The starting design was a 117-residue nanobody directed at the ribosome maturation factor RimM. All structures here were predicted, and every change in binding came from a computational model judging those interfaces, with nothing measured.

Target sequence: MEKDMEKLRLGKVTAAVGLKGELRVYPYTDYKEKFEEIDYVLIDERRFPIEKVRYMKDMAVLKLSGIDDRTGAEGYKGKELFIFRKDAPPLPEDTYYVKYLIGLDVLDEEGKRVGRLKEVMLYEAHDIYMIEPDDGEKPFPVPAVEEFIKEVDLEKKVIIVRLIEGLREL

Starting nanobody: EVQLVESGGGLVQPGGSLRLSCAASGGTLNDGIGGWFRQAPGKEREFVAAIMSIIGRTAYADSVKGRFTISADNSKNTAYLQMNSLKPEDTAVYYCAKMNGDDGRDWGQGTLVTVSS

Backbone model:
Amino acid sequence: MEKDMEKLRLGKVTAAVGLKGELRVYPYTDYKEKFEEIDYVLIDERRFPIEKVRYMKDMAVLKLSGIDDRTGAEGYKGKELFIFRKDAPPLPEDTYYVKYLIGLDVLDEEGKRVGRLKEVMLYEAHDIYMIEPDDGEKPFPVPAVEEFIKEVDLEKKVIIVRLIEGLREL
Amino acid sequence: EVQLVESGGGLVQPGGSLRLSCAASGGTLNDGIGGWFRQAPGKEREFVAAIMSIIGRTAYADSVKGRFTISADNSKNTAYLQMNSLKPEDTAVYYCAKMNGDDGRDWGQGTLVTVSS
């Protein structure tokens, strides 16, 4: 199905490592320490099987098939890594892929519809959910923390948020 | 949790200016939404201004837009409300808040602003 052909973002190549074509990768929050559970990555729509994975503090180091020396590896600096959704490992509980959050219906705690989730802005401390209200007003930000995000239900395609005074005007 | 202390209130003439401060301790102010509210005698507490400093966004009640400015100094864990062109209608106790989820807010104790000739 088309859902199985969707791509999920895994991380970004920050450097070439060593002389044998290894890539240093900054993993995105959703995929910390998950590279050992997958068989390949996509870069620029090309599939690269993973031969070896190791970790250095907050980074992964990958050896990919077909990238065998430092010069080749340096050509991938700055590129993002993806995987098809059907091949992605399961996420921990209460962790969600950003793609499946976009477009969810947003309700307040009383069940009244507010709008839709338009965008997720990624920050180190916490993410920001940008809500597009139904009434045509500008999208407003909600911190993606449990004080504000009360429930995410991907089966019902609903997010329940706590609205506080002033929030919609930000 | 976080403790908030407002300061800077006082008596000022119409047209004057005043700067309120909200010092936070026991937690940070800048990892959420900071806000100012006010309550005049016999009235309900009303929203004045909010700031989400992580993304640099601010919001104001219509009654104060253009006259009041909210800001934050993260190095001092302090939020500010600059109030210009003050009117008698601005007379109230002003409350600083960190607007987080348990019935919304950690509140300060308030600082009185009186605008009177």

Residues are numbered sequentially along each chain, without an antibody numbering scheme. The nanobody lay across a largely hydrophobic surface. Its Ile33, in CDR1, rested on target Pro143, Phe148 and Leu170. In CDR2, Met52, Ile54 and Ile55 together covered target Tyr123, Pro141, Pro143 and Leu170, while Arg57 and Ala59 met the target's C-terminal end. Framework Phe47 lay against target Glu165 and Gly166. In CDR3, Met99 touched target Ile164, and the Gly101 backbone hydrogen-bonded to target Arg162.

Each round altered the incumbent, the best design so far, and its substitutions were carried forward only if they improved on it. Substituted residues always belong to the nanobody.

Round 1 changed isoleucine 55 to tryptophan and methionine 99 to tyrosine, and was predicted to be very harmful. Ile55 had lain against target Tyr123 and Pro141, and Met99 against Ile164. The variant could not be placed reliably. Either aromatic ring may have been too bulky for its site.

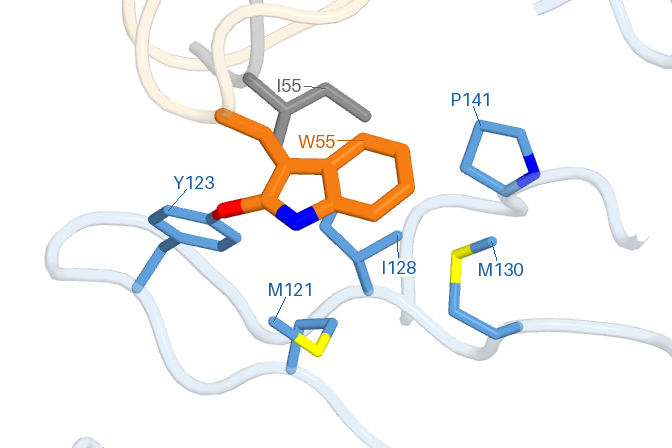
Isoleucine 55 to tryptophan near target Tyr123, Ile128 and Pro141, with the old side chain gray, the new one orange and target residues blue. Here and below, any dashes link polar atoms that lie close in one sampled model; the description keeps to bonds found in a majority of the models.

Round 2 took glycine 101 to phenylalanine and arginine 105 to asparagine, both in CDR3, for a predicted loss. Gly101 had bonded to target Arg162 through its backbone, whereas Arg105 had no lasting partner. No dependable binding position emerged, so the cause remained uncertain.

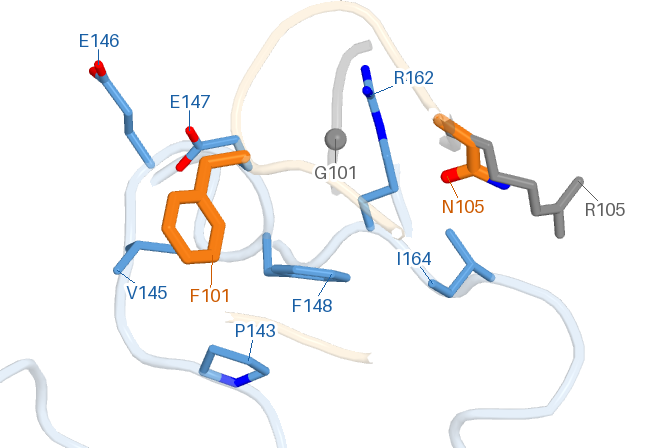
Glycine 101 to phenylalanine and arginine 105 to asparagine, overlaid on the earlier pose near target Glu147, Phe148 and Arg162.

In round 3, asparagine 100 to arginine with glycine 104 to glutamate was predicted to be harmless but no improvement. Asn100 had only grazed target Glu147 and Phe148, and arginine merely grazed Glu147. Position 104 stayed clear of the target, so neither new charge found a firm partner.

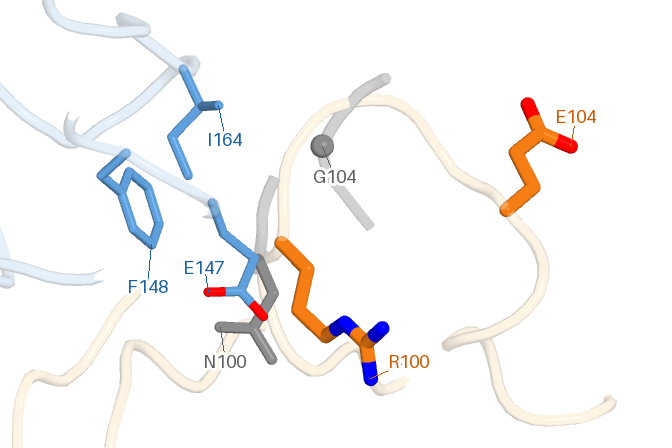
Asparagine 100 to arginine and glycine 104 to glutamate near target Glu147, Phe148 and Ile164.

Round 4, isoleucine 33 to threonine and isoleucine 55 to valine, was expected to reduce affinity. The isoleucines had covered target Pro143, Phe148 and Leu170, and Tyr123 and Pro141, respectively. The variant's placement was uncertain, but both replacements are smaller and threonine is polar, so hydrophobic coverage plausibly suffered.

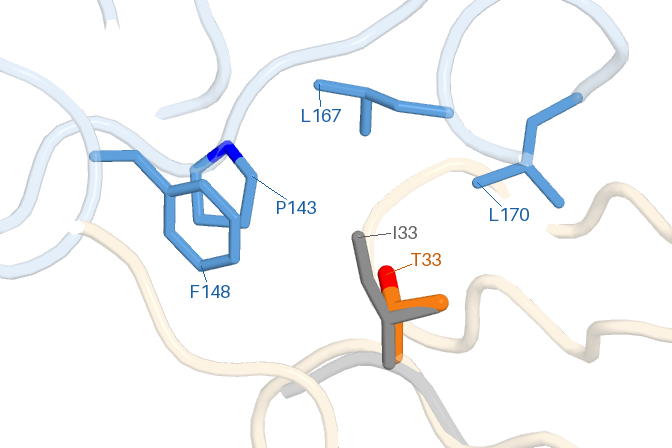
Isoleucine 33 to threonine, overlaid on the earlier pose beside target Pro143, Phe148 and Leu170.

Round 5 changed methionine 52 to leucine and isoleucine 54 to leucine, giving a predicted gain and a new incumbent. Position 52 kept target Pro141 and exchanged Pro143 and Leu170 for Ile128. Position 54, previously on Tyr123 alone, also reached His126 and Ile128. Leucine branches farther from the backbone than isoleucine, which may have extended its reach, although the two substitutions were not tested separately.

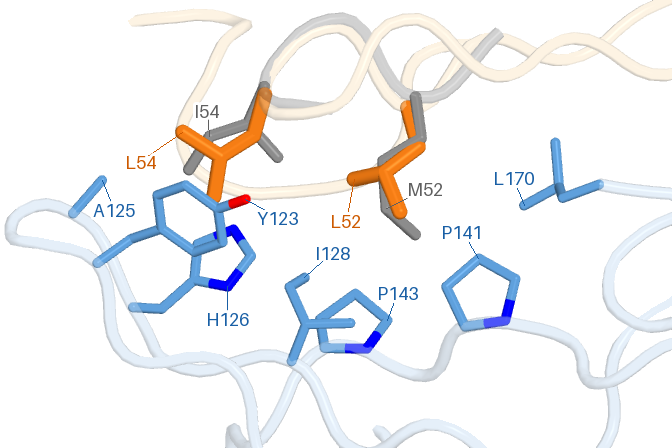
Methionine 52 to leucine and isoleucine 54 to leucine beside target Tyr123, His126, Ile128 and Pro141.

Round 6 combined isoleucine 33 to phenylalanine, alanine 50 to tryptophan and arginine 57 to isoleucine. A large loss was predicted. Ile33 had occupied the hydrophobic patch around target Phe148, and Ala50 had just brushed Leu170. Arg57, despite lying near the like-charged Lys138, had hydrogen-bonded to the backbone of Pro139 and Leu170, which an isoleucine side chain cannot do. With no credible complex, the loss could not be assigned to one substitution.

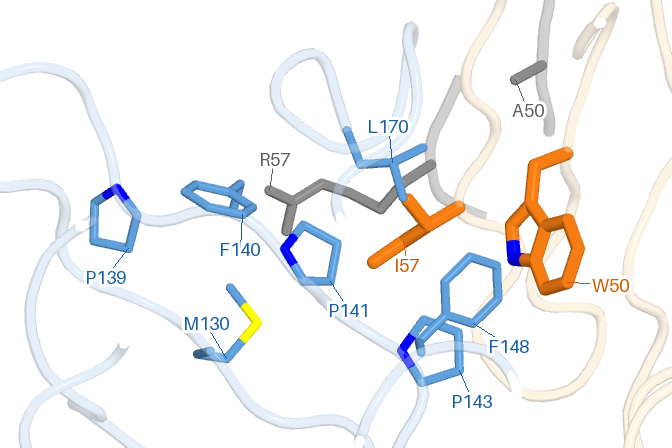
Arginine 57 to isoleucine and alanine 50 to tryptophan near target Pro139, Pro141 and Leu170.

In round 7, glycine 101 to proline and arginine 105 to tyrosine were together predicted to be harmful. Tyr105 gained contact with target Ile164, but Pro101 only skimmed Glu146 and Glu147, without glycine's bond to Arg162. Nanobody Asp102 lost its salt bridge to Arg162 and came near the like-charged Glu146, while Ile33 left Leu170. These shifts probably outweighed the new contact.

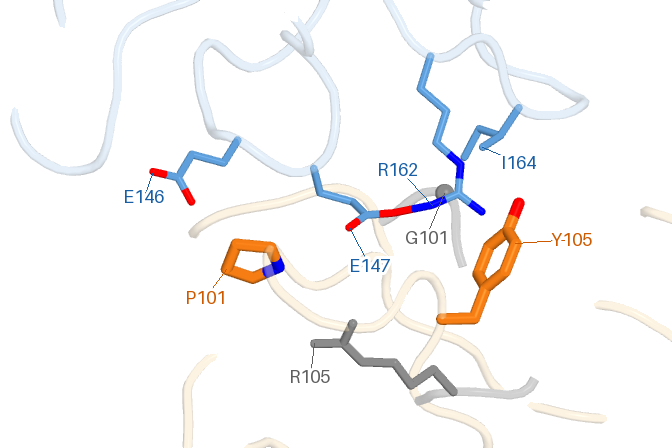
Glycine 101 to proline and arginine 105 to tyrosine near target Glu146, Glu147, Arg162 and Ile164, with the old nanobody overlaid on the new pose.

Round 8, alanine 59 to serine and aspartate 102 to tyrosine, left predicted affinity about unchanged. Ser59 stayed on target Glu169 and Leu170 and added a hydrogen bond to the Gly166 backbone. Tyr102 traded the Arg162 salt bridge for contact with Ile164. The gains and the loss may have cancelled.

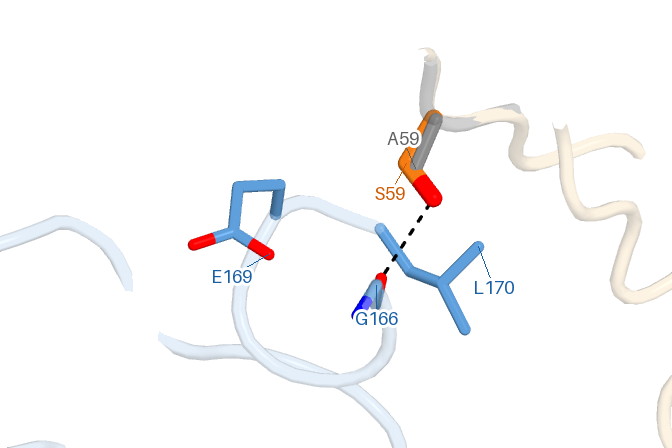
Alanine 59 to serine beside target Gly166, Glu169 and Leu170.

Round 9 introduced aspartate 31 to threonine, methionine 99 to proline and glycine 101 to proline. The set was expected to enhance affinity and was kept. Thr31 settled on target His126, which aspartate had hardly reached, and the neighbouring Gly32 backbone bonded to it. Position 99 moved from Ile164 to Phe148. Pro101 lay on Glu146 and Glu147 and made a backbone hydrogen bond to Lys150. Although Asp102 lost its salt bridge, the Asn100 backbone now held target Arg162. Prolines restrict a loop's shape, and since Pro101 had been part of a loss in round 7, any benefit seemed to depend on the accompanying substitutions.

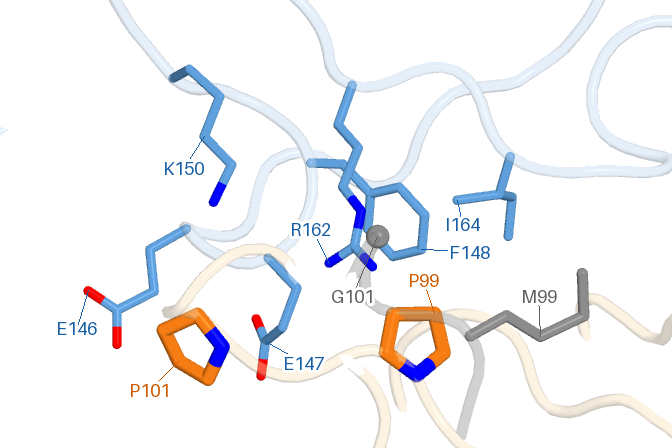
Glycine 101 to proline and methionine 99 to proline near target Glu147, Phe148, Lys150 and Arg162, with the old nanobody overlaid on the new pose.

Round 10, isoleucine 33 to serine with leucine 52 to tyrosine, was expected to reduce affinity sharply. Ile33 had contacted target Pro143, Phe148, Ile164 and Leu170, and Leu52 had contacted Ile128, Pro141 and Pro143. No trustworthy arrangement was found. Serine may have left a cavity, and tyrosine may have crowded its site.

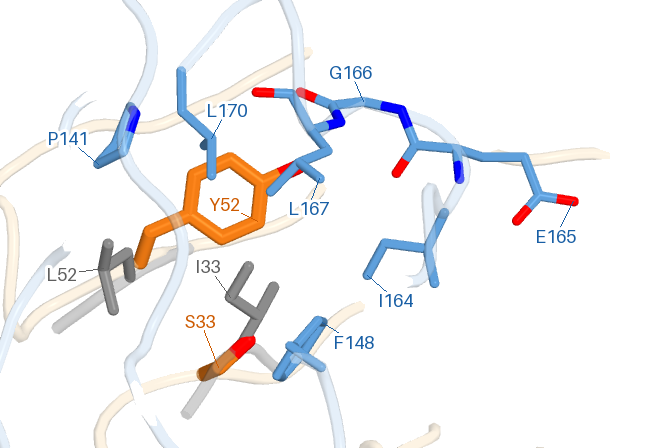
Leucine 52 to tyrosine and isoleucine 33 to serine, overlaid on the earlier pose near target Pro141, Phe148 and Leu170.

Round 11 changed leucine 54 to threonine, asparagine 100 to tyrosine and proline 101 to lysine, for a large predicted loss. Thr54 kept leucine's partners and hydrogen-bonded to target His126, but nanobody Thr31 and Gly32 lost that histidine. Tyr100 bonded to Glu147 in place of the backbone bond to Arg162, and Lys101 abandoned Glu146, Glu147 and Lys150 for Glu165. The new polar bonds apparently could not compensate for disturbing CDR1 and CDR3.

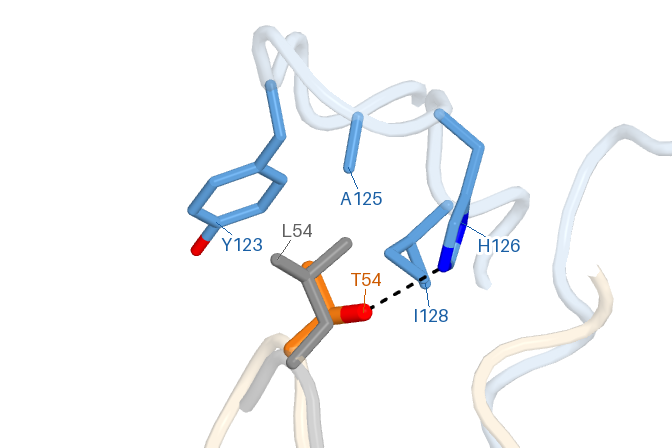
Leucine 54 to threonine beside target Tyr123, His126 and Ile128.

In round 12, isoleucine 55 to histidine, proline 101 to isoleucine and aspartate 103 to arginine were predicted to be very harmful. Ile55 had rested on target Tyr123, Ile128 and Pro141, Pro101 on Glu146 and Glu147, and Asp103 had formed a salt bridge with Lys150. The variant could not be positioned with confidence. Reversing the charge beside Lys150 and putting a polar ring on a hydrophobic patch were both plausible causes.

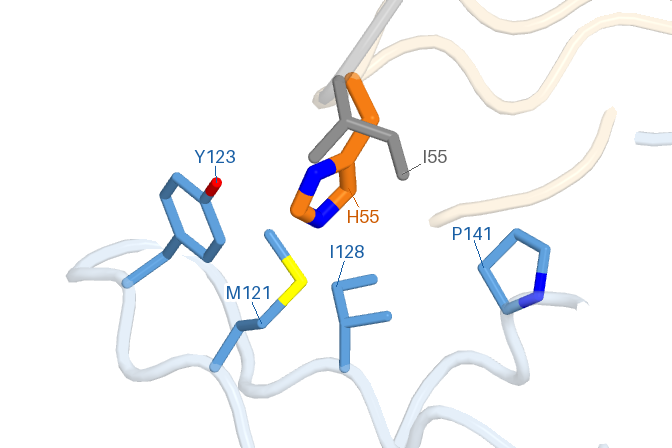
Isoleucine 55 to histidine, overlaid on the earlier pose beside target Tyr123, Ile128 and Pro141.

Round 13 made the substitutions glycine 34 to threonine, aspartate 102 to arginine and arginine 105 to tyrosine, which were predicted to be helpful and entered the incumbent. Positions 34 and 102 had no persistent target contact before or after. Arg105 had paired with target Glu165 but sat near the like-charged Arg162, whereas Tyr105 lightly touched Arg162 and Ile164. Nanobody Leu54 also gained Ala125. Relief of repulsion may have contributed, but the contacts did not clearly explain the gain.

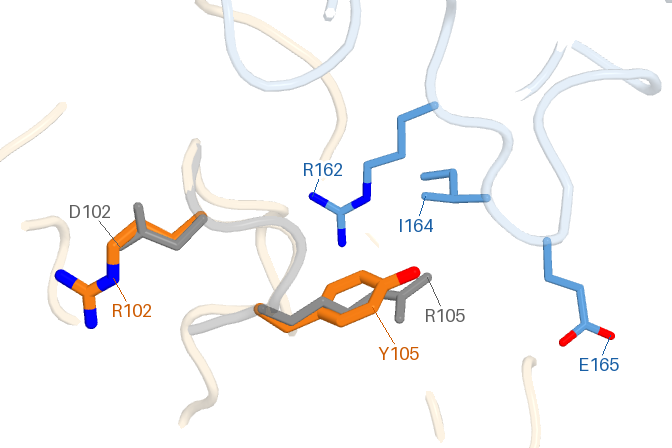
Arginine 105 to tyrosine and aspartate 102 to arginine near target Arg162, Ile164 and Glu165.

Round 14, threonine 28 to serine and alanine 50 to tryptophan, brought a predicted gain, and both were retained. Position 28 remained off the interface. Where alanine had scarcely reached target Leu170, Trp50 lay on Ile164 and Gly166 and hydrogen-bonded to the Glu165 backbone. Ile33 gave up Ile164 and Ala59 gave up Gly166, while Ile55 gained Ile128. The indole, offering both a broad surface and a hydrogen-bond donor, was the likelier contributor. This suggested that the loss in round 6 arose from its companions or its different surroundings.

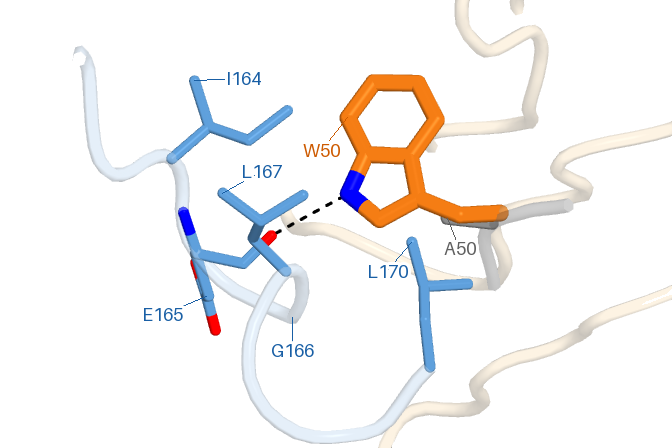
Alanine 50 to tryptophan beside target Ile164, Glu165 and Gly166.

Round 15 changed glycine 32 to serine, threonine 58 to histidine and asparagine 100 to leucine, and was expected to reduce affinity. His58 remained peripheral, and Leu100 kept the backbone bond to target Arg162. Ser32 lost glycine's bond to His126, and Thr31 lost its contact there, although the Asn30 backbone bonded instead. Asp103 let go of Lys150 and Arg162. New contacts from Pro99 and Arg102 apparently did not make up the difference.

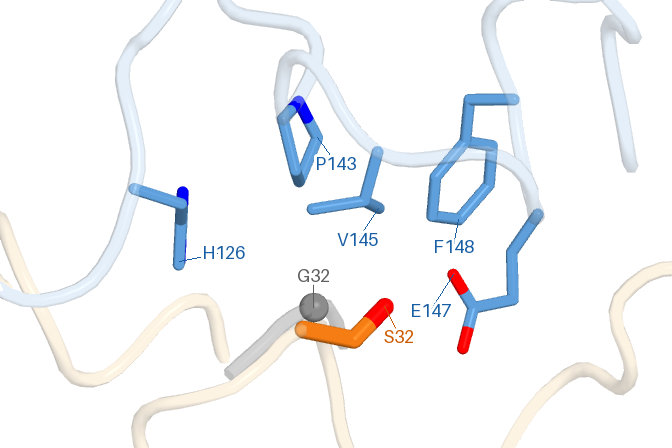
Glycine 32 to serine near target His126, Val145, Glu147 and Phe148.

For round 16, leucine 54 to isoleucine and proline 99 to tryptophan, the predicted loss was large. Ile54 kept leucine's partners except target Ala125. Trp99 spread beyond Phe148 to Glu147, Arg162 and Ile164, but Asn100 lost its bond to Arg162, Pro101 left Glu146 and Leu52 left Pro143. The large ring probably displaced neighbours that had fitted well.

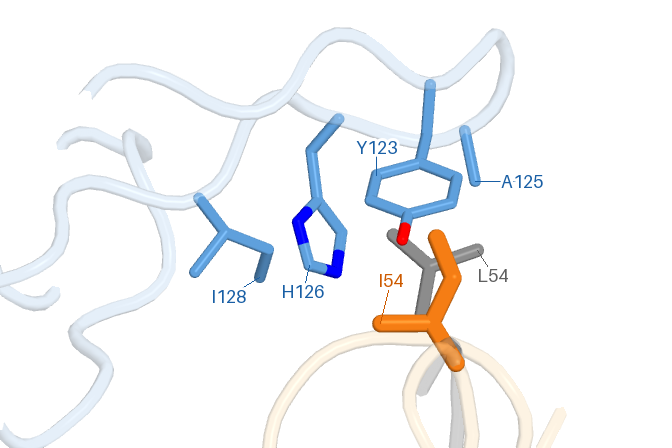
Leucine 54 to isoleucine beside target Tyr123, Ala125, His126 and Ile128.

Round 17, asparagine 30 to glutamine and proline 101 to leucine, was predicted to be neutral, and the incumbent stood. Position 30 made only glancing contact with target His126 in either form. Leu101 still lay on Glu146 and Glu147 but lacked the backbone bond to Lys150, suggesting that this bond was dispensable.

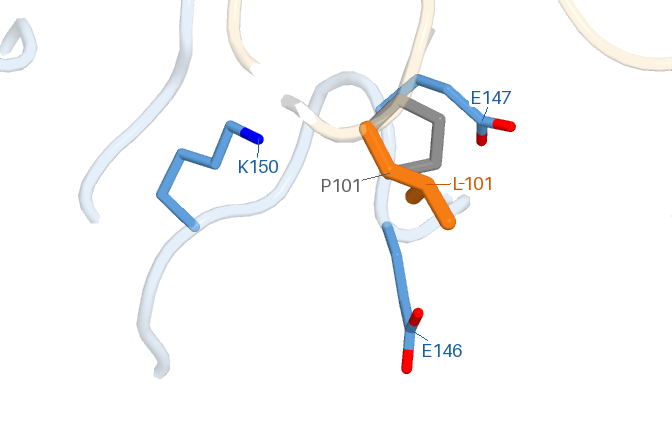
Proline 101 to leucine beside target Glu146, Glu147 and Lys150.

The best design was that of round 14, which also carried the substitutions of rounds 5, 9 and 13. Its interface was modelled with confidence, and it was predicted to bind far better than the start.

Final nanobody: EVQLVESGGGLVQPGGSLRLSCAASGGSLNTGITGWFRQAPGKEREFVAWILSLIGRTAYADSVKGRFTISADNSKNTAYLQMNSLKPEDTAVYYCAKPNPRDGYDWGQGTLVTVSS

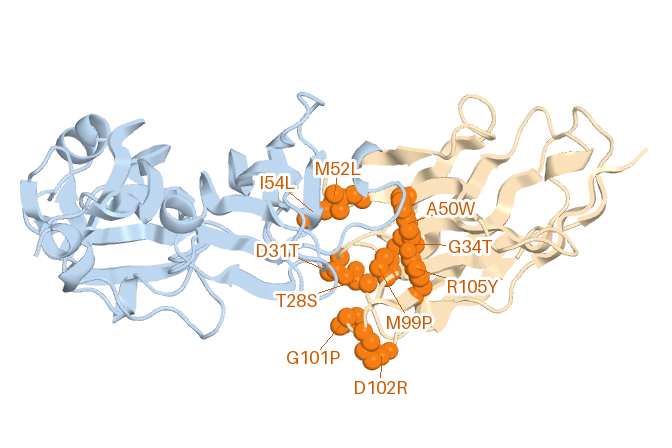
The whole final complex, with the target pale blue, the nanobody pale orange and side chains differing from the start as orange spheres.

Overall, the predictions favored medium-sized aliphatic side chains on the hydrophobic face of RimM: Ile33 on target Pro143, Phe148 and Leu170, and Leu52, Leu54 and Ile55 across the stretch from Tyr123 and Ile128 to Pro143. Aromatic bulk suited the site around target Ile164, Glu165 and Gly166, covered by Trp50 and Phe47, with Arg57 and a small residue at 59 against Leu170. At the edges, the preferred arrangement had Thr31 and Gly32 on target His126, a compact Pro99 on Phe148, proline or leucine at 101, an acidic Asp103 facing Lys150, and CDR3 backbone bonds to Arg162.

The predictions disfavored variants with smaller, polar or aromatic residues at 33 or 55, aromatic rings at 52 or 99, or a positive charge at 103, as well as those that pulled Thr31 and Gly32 off His126. Because every round combined substitutions, these preferences were inferences from groups of changes.